# Designing a minibinder for GCN5

How can a small protein cover an oily patch while accommodating the charged and polar groups around it? That is the problem at this largely helical site on the histone acetyltransferase GCN5 from Aphidini.

Target sequence: MVLYCQNGDSEHYRECLDRELYPRYYEIVSDPISLNDIKWRFEYTTSYVSFIQLLKDINKVFTNGMFYYTEGDPYHESARQLQNTFFRMLRIWLPKIDITILQNP

Starting binder, 80 residues: MSSMEELIRRFLYLAKRGDDPKAYEEFEAYVYEYFKGKGYSEEEIKEIIKNMKELVKALRNSKDEDKKEFAIILLIALAL

Folding the sequences together gives this model.
Amino acid sequence: MVLYCQNGDSEHYRECLDRELYPRYYEIVSDPISLNDIKWRFEYTTSYVSFIQLLKDINKVFTNGMFYYTEGDPYHESARQLQNTFFRMLRIWLPKIDITILQNP
Amino acid sequence: MSSMEELIRRFLYLAKRGDDPKAYEEFEAYVYEYFKGKGYSEEEIKEIIKNMKELVKALRNSKDEDKKEFAIILLIALAL
């Protein structure tokens, strides 16, 4: 009867990996960014003059994950699912925004 | 309708048309259950509720359509 409920799918992507423990990540991912980095930038800087920049940074969290982790890795799959959910919510709530620039093949 | 869709719908209701105390109570209860189901602690959920209420207030006080887009995008990111 017990459904085991853990933290949300996005927990892994809320902070960037530790630079000392994962130096390879920072060698191959050109623009590391986490969901908490985006919150900080929004609250404390002028980085987000356009909401397009905000959309691009959120998407980059997930494309970085899919780039670093191989297909079949749970973290690759969770990034893909998070991105799909993100796009679905954008289509529902912000239908006038053209998000095709985020969906490059 | 997914639970994230319902969360966003309740948020937008408060931002546009709601200063109903019952609607605020129902929203807070929904947010609590939503993030409890994702495994957040009670302290984390209290902070989330506080931040969402501040965002609702900012939207109600603003006529800037770009602020609405920003708020919706941030809410989606938080709820992922």

All structures and binding effects here are a model's predictions, presumably reasonable but not measured. Each candidate is built from the best design so far, the reference, and replaces it only by ranking higher. Residues belong to the binder unless labelled as the target's.

## Lys38Trp + Gly39Gln

Q: What does added bulk do where helix 2 ends?

A: The candidate ranks far lower, with no reliable placement. Lys38 touches target Gly8 in the reference and Gly39 grazes target Asn7, so larger residues may not fit.

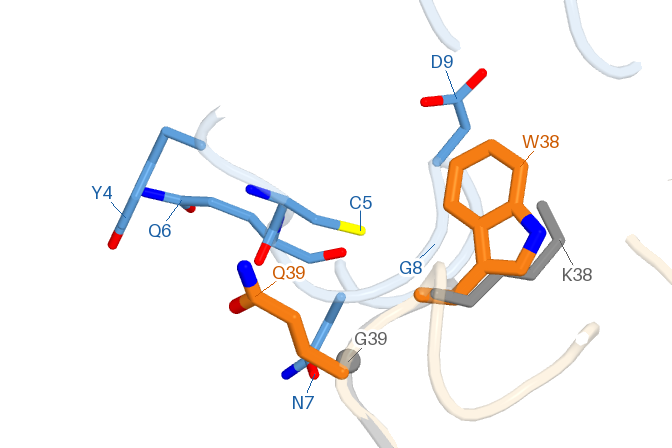
Lys38Trp + Gly39Gln overlaid near target Asn7 and Gly8, with old side chains gray, new ones orange and target residues blue. Throughout, dashed lines are the polar contacts of just the one model drawn; the text follows the consensus of the predictions, so the two can differ.

## Phe70Glu + Leu74Phe

Q: How do an acid and a relocated ring fare on helix 4?

A: The predicted effect is strongly negative, and the pose uncertain. Both original residues contact target Phe42 and Leu54, a greasy surface that may disfavor the acid or crowd the ring.

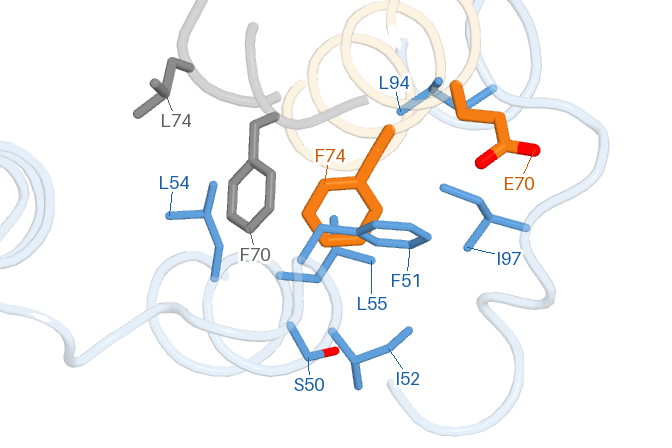
Phe70Glu + Leu74Phe overlaid near target Phe51 and Leu54.

## Asn51Phe + Leu74Ile

Q: What follows from a ring on helix 3 and a leucine isomer on helix 4?

A: This better predicted binder becomes the reference. Asn51 had no stable partner, whereas the new phenylalanine lies against target Lys39, Phe42 and Glu43. Ile74 keeps leucine's contacts, and Leu55 now reaches target Phe42. Extra buried surface probably helps, though neither swap is tested alone.

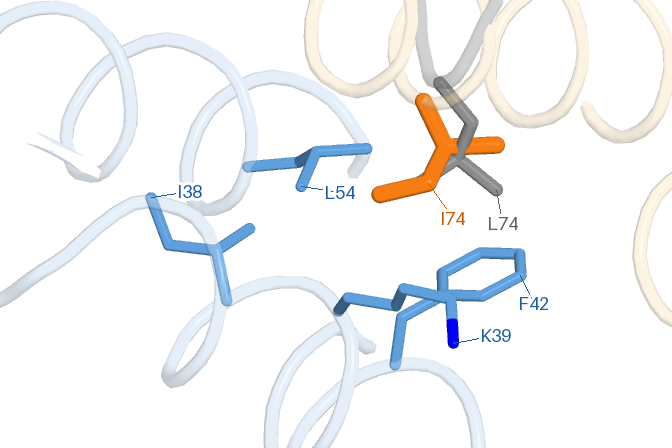
Leu74Ile with target Phe42 and Leu54.

## Asp20Ser + Asp66Glu

Q: What about removing one acid and lengthening another?

A: The ranking is essentially unchanged. Loop position 20 stays off the interface, and Glu66 touches target Phe51 as aspartate did.

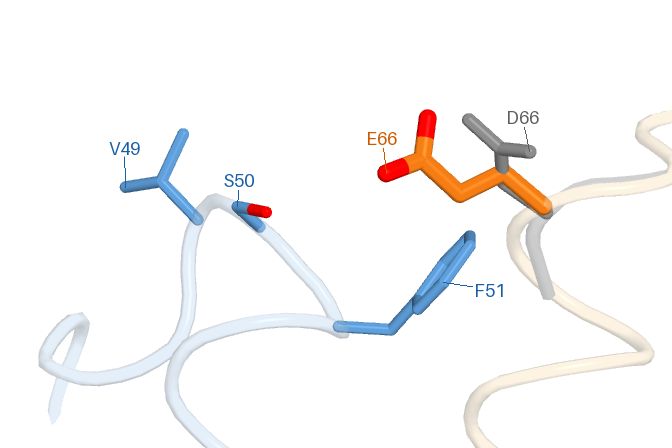
Asp66Glu with target Ser50 and Phe51.

## Asp66Arg + Ile74Phe

Q: How does helix 4 take a charge reversal and a ring?

A: The pair is expected to hurt. Arg66 still touches target Phe51, but Phe74 trades target Leu54 for target Lys39. Binder Phe51 and Leu55 each lose a contact, suggesting that the ring crowds helix 3.

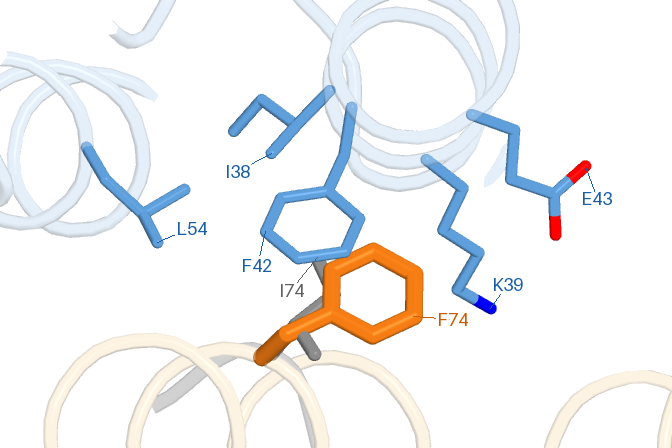
Ile74Phe with target Lys39, Phe42 and Leu54.

## Gly39Arg + Phe51Tyr + Ala77Lys + Leu80Glu

Q: What do three charges and a hydroxyl bring?

A: They give a much poorer predicted binder, without a dependable pose. The reference sets Ala77 against target Ile58, and Leu80 among target Phe62, Leu82, Thr85 and Phe86. Burying charges there is probably costly.

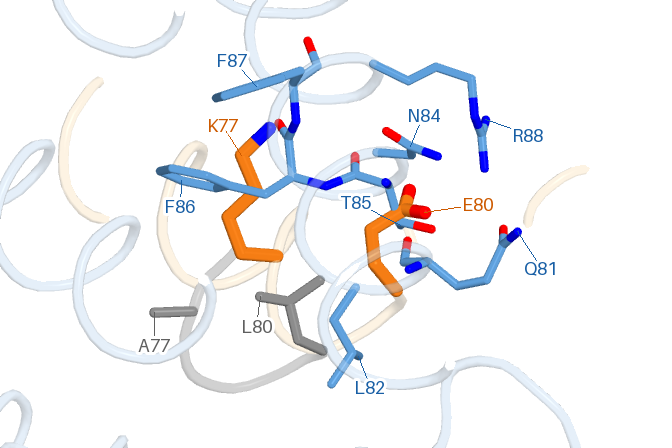
Leu80Glu + Ala77Lys overlaid near target Leu82, Thr85 and Phe86.

## Arg9Lys + Phe70Met

Q: How do another base and a flexible hydrophobe compare?

A: They rank about level. Lys9 rests on target Trp93, which arginine only brushed. Met70 loses target Phe42 but retains target Tyr48, Ser50, Phe51 and Leu54, so a ring seems optional here.

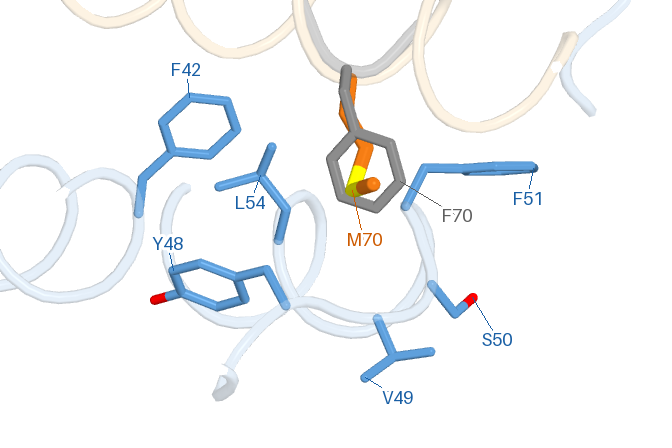
Phe70Met with target Tyr48, Phe51 and Leu54.

## Phe51Ile + Phe70Leu + Ile73Val + Ala77Leu

Q: What happens when three hydrophobes shrink and one grows?

A: The candidate ranks lower. Ile51 loses steady contact, Leu70 retains only target Phe42, and Val73 loses target Leu94. Leu77 gains target Ile38 and Lys39, apparently without compensating.

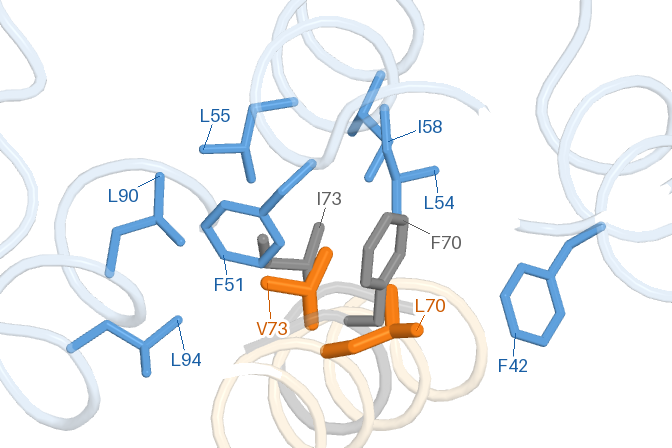
Ile73Val + Phe70Leu with target Phe42, Leu54 and Leu94.

## Phe70Leu + Leu80Gln

Q: How does a smaller residue at 70 combine with a polar terminus?

A: The combination is expected to hurt badly, and its placement is unresolved. Glutamine's amide plausibly suits Leu80's oily pocket poorly, though Leu70 may contribute.

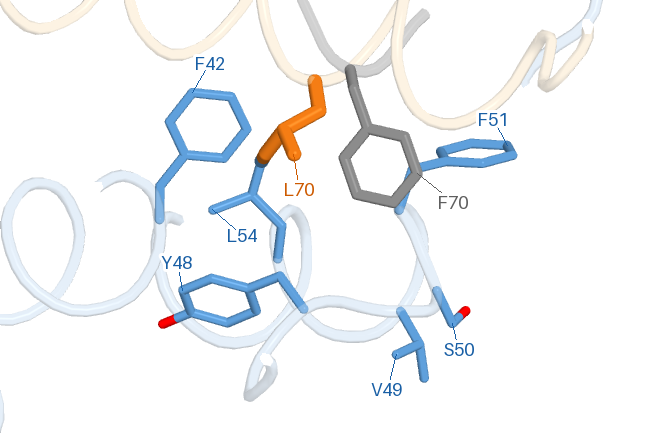
Phe70Leu with target Phe42, Phe51 and Leu54.

## Leu12Tyr + Phe70Trp + Ile72Asn + Leu78Tyr

Q: What do three large aromatics and an amide do?

A: The predicted effect is heavily negative. Trp70 adds target Val49 and Tyr78 hydrogen-bonds to target Glu43, but Tyr12 merely grazes target Trp93 and Asn72 leaves target Leu94. The lost hydrophobic contacts may outweigh the gains.

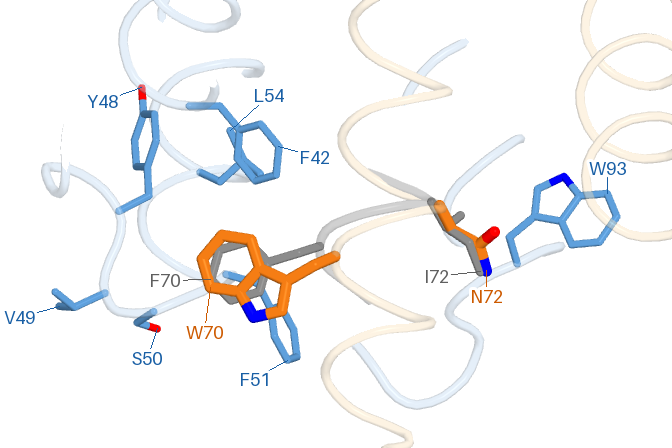
Phe70Trp + Ile72Asn with target Val49, Phe51 and Trp93.

## Phe51Tyr + Phe70Ser

Q: What if both phenylalanines give way to hydroxyl-bearing residues?

A: Predicted binding holds about steady. Tyr51 keeps target Lys39 and Glu43 but loses target Phe42, which is Ser70's only partner. The contacts do not explain why so much lost packing is tolerated.

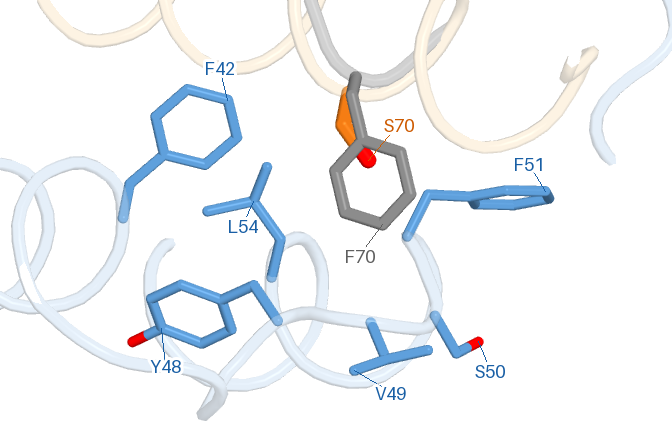
Phe70Ser with target Phe42, Tyr48 and Phe51.

## Lys36Ile + Phe70His

Q: How do a hydrophobe on helix 2 and a polar ring at 70 fare?

A: The predicted effect is neutral. Position 36 stays clear of the target. His70 packs less widely but hydrogen-bonds to the backbone of target Tyr48, Val49 and Phe51, perhaps an even trade.

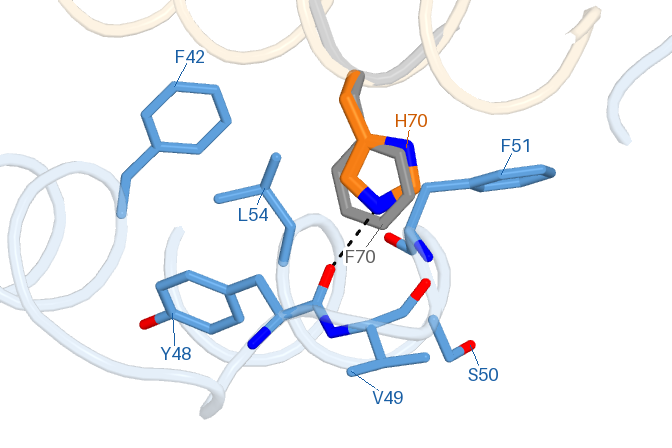
Phe70His with target Tyr48, Val49 and Phe51.

## Leu12Phe + Lys38Leu + Phe51Met + Leu80Thr

Q: What comes of changing four separate contact points?

A: The candidate ranks far lower and has no trustworthy pose. Threonine may underfill Leu80's pocket, but the reference's contacts with target Trp93, Arg14 and Phe42 are also at stake.

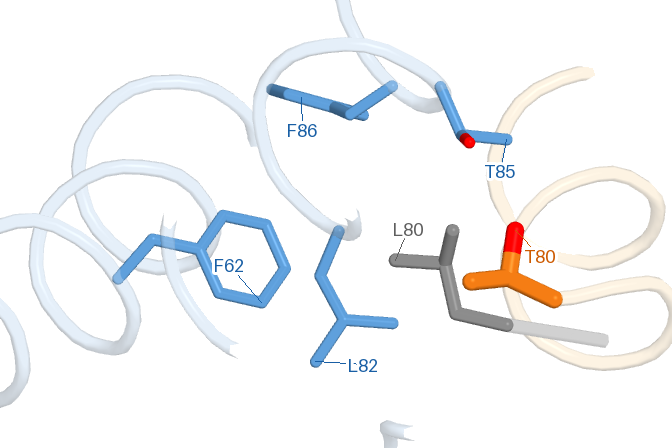
Leu80Thr with target Phe62, Leu82 and Phe86.

## Ile8Met + Asp66Glu + Glu69Thr + Phe70Lys

Q: What does rearranging helix 4's charges do, alongside methionine on helix 1?

A: The set is expected to help and becomes the reference. Lys70 hydrogen-bonds to the backbone of target Tyr48 and Val49 while touching target Phe51 and Leu54. Glu66 bonds to target Phe51's backbone, and Met8 and Thr69 keep their predecessors' partners. Lysine's carbon chain and charged tip seem suited to this oily-to-polar boundary, but no single swap can be credited.

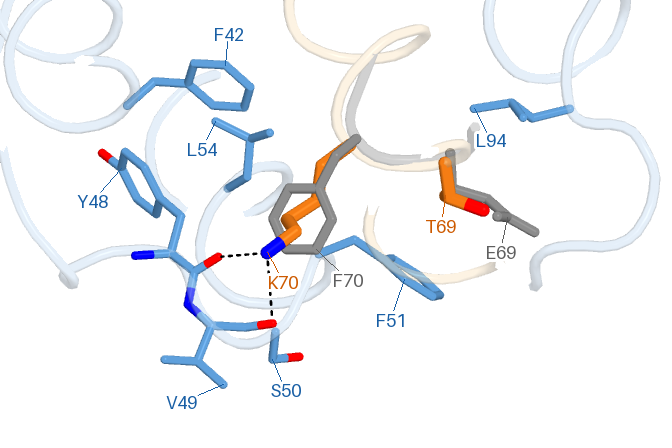
Phe70Lys + Glu69Thr with target Tyr48, Val49, Phe51 and Leu94.

## Ile73Val + Leu80Phe

Q: What if bulk moves from helix 4 to the terminus?

A: The result is a poorer predicted binder. Phe80 adds target Leu35 and Leu82, but Val73 loses target Phe51 and Leu94, and Glu66's backbone bond disappears. Loosened central packing may be responsible.

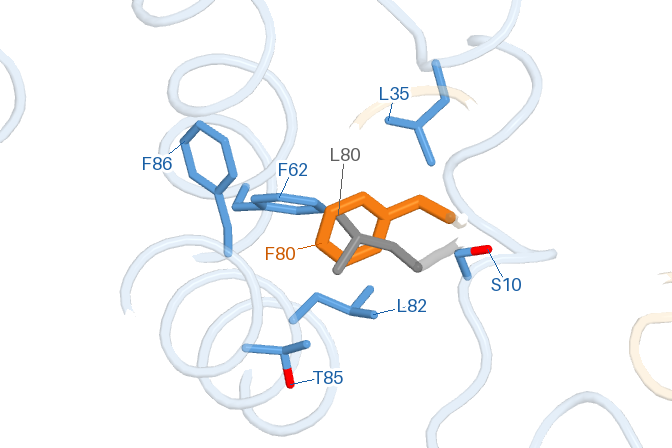
Leu80Phe with target Leu35, Phe62 and Phe86.

## Ala77Leu + Leu78Val

Q: How does shifting bulk between helix 4 neighbors play out?

A: The predicted effect is negative. Leu77 adds target Leu35 and Ile38, while Val78 nearly loses target Lys39. Crowding at 77 or reduced reach at 78 could explain it.

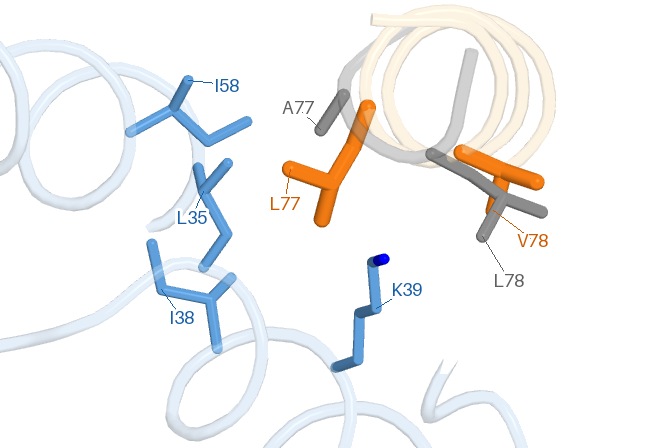
Ala77Leu + Leu78Val with target Ile38, Lys39 and Ile58.

## Lys38Gln + Tyr40Trp + Ile73Leu + Ile76Lys

Q: What follows from altering both helix 4 and the region around 38?

A: The candidate ranks much lower, with its position in doubt. Lys76 puts charge where isoleucine meets target Phe86, Met89 and Leu90, a likely penalty. Trp40 also lacks the hydroxyl of Tyr40, which hydrogen-bonds to target Arg14.

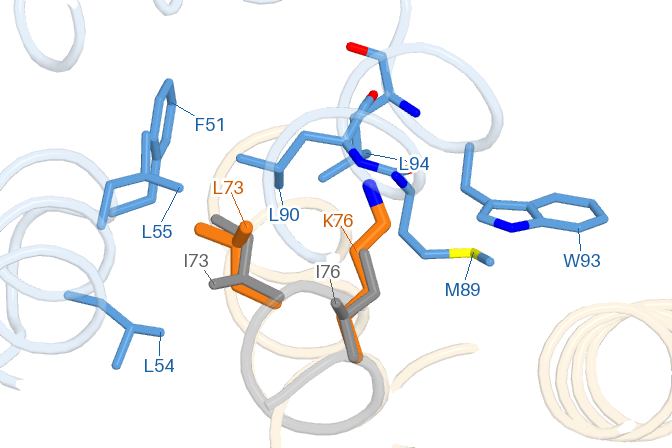
Ile73Leu + Ile76Lys overlaid near target Leu54, Met89 and Leu90.

## Lys38Glu + Glu66Leu + Ile72Val + Ile73Phe

Q: How do a relocated acid and resized hydrophobes fare?

A: They are expected to hurt greatly, and no convincing pose emerges. Phenylalanine may overfill Ile73's space among target Phe51, Leu54, Leu55 and Leu94, while Leu66 lacks glutamate's hydrogen-bonding group.

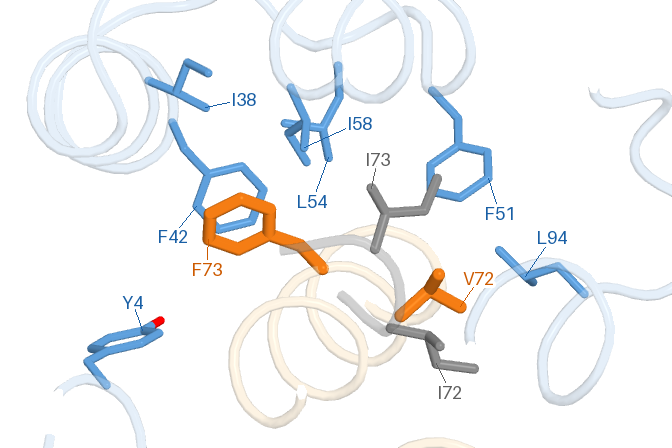
Ile73Phe + Ile72Val with target Phe51, Leu54 and Leu94.

## Arg9Leu + Lys38Phe + Glu66Ile + Lys70Arg

Q: What happens when three charges become hydrophobes and another changes shape?

A: This is a far poorer predicted binder, with no credible placement. The reference's hydrogen bonds from positions 38, 66 and 70 could all be disturbed, so the cause remains open.

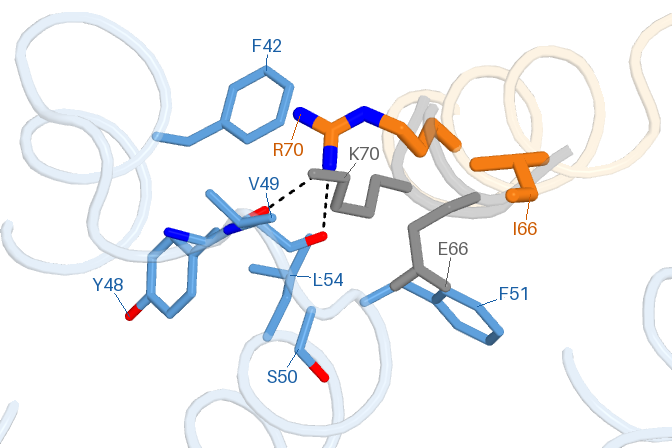
Lys70Arg + Glu66Ile with target Tyr48, Val49 and Phe51.

## What this target wants

The best design carries Ile8Met + Asn51Phe + Asp66Glu + Glu69Thr + Phe70Lys + Leu74Ile. It ranks far above the start, with a confidently predicted interface.

Final sequence: MSSMEELMRRFLYLAKRGDDPKAYEEFEAYVYEYFKGKGYSEEEIKEIIKFMKELVKALRNSKDEEKKTKAIIILIALAL

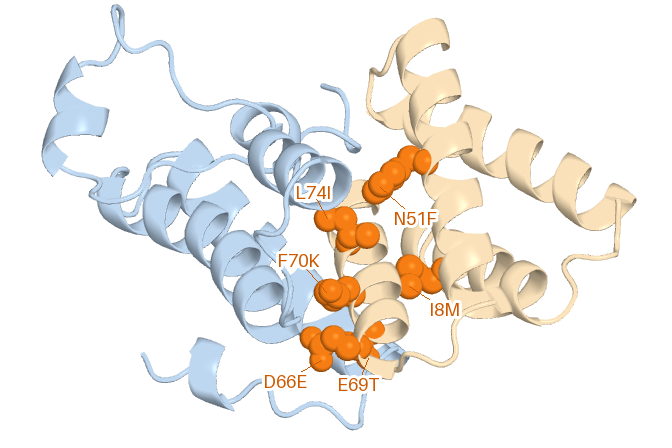
The final complex, with the target pale blue, the binder pale orange and changed side chains as orange spheres.

The predictions favor aliphatic residues along helix 4 and the terminus: Ile72 on target Leu94, Ile73 among target Phe51, Leu54 and Leu55, Ile74 on target Phe42, Ile76 on target Phe86 and Met89, and Leu80 on target Phe62 and Phe86. A small residue at 77 and an aromatic at 51 appear to complete the fit. Helix 1 covers target Trp93 with Met8 and Leu12, while Glu5 forms a salt bridge with target Arg88.

At the rim, the predictions favor hydrogen bonding: Glu66 and Lys70 to the backbone around target Tyr48 to Phe51, and Lys38 and Tyr40 to target Arg14. Position 70 nevertheless tolerates varied chemistry.

They argue against polar residues at 76 or 80, phenylalanine at 74, enlarging Ala77, and replacing Lys38 or Ile73. Because every candidate combines swaps, these preferences remain inferences.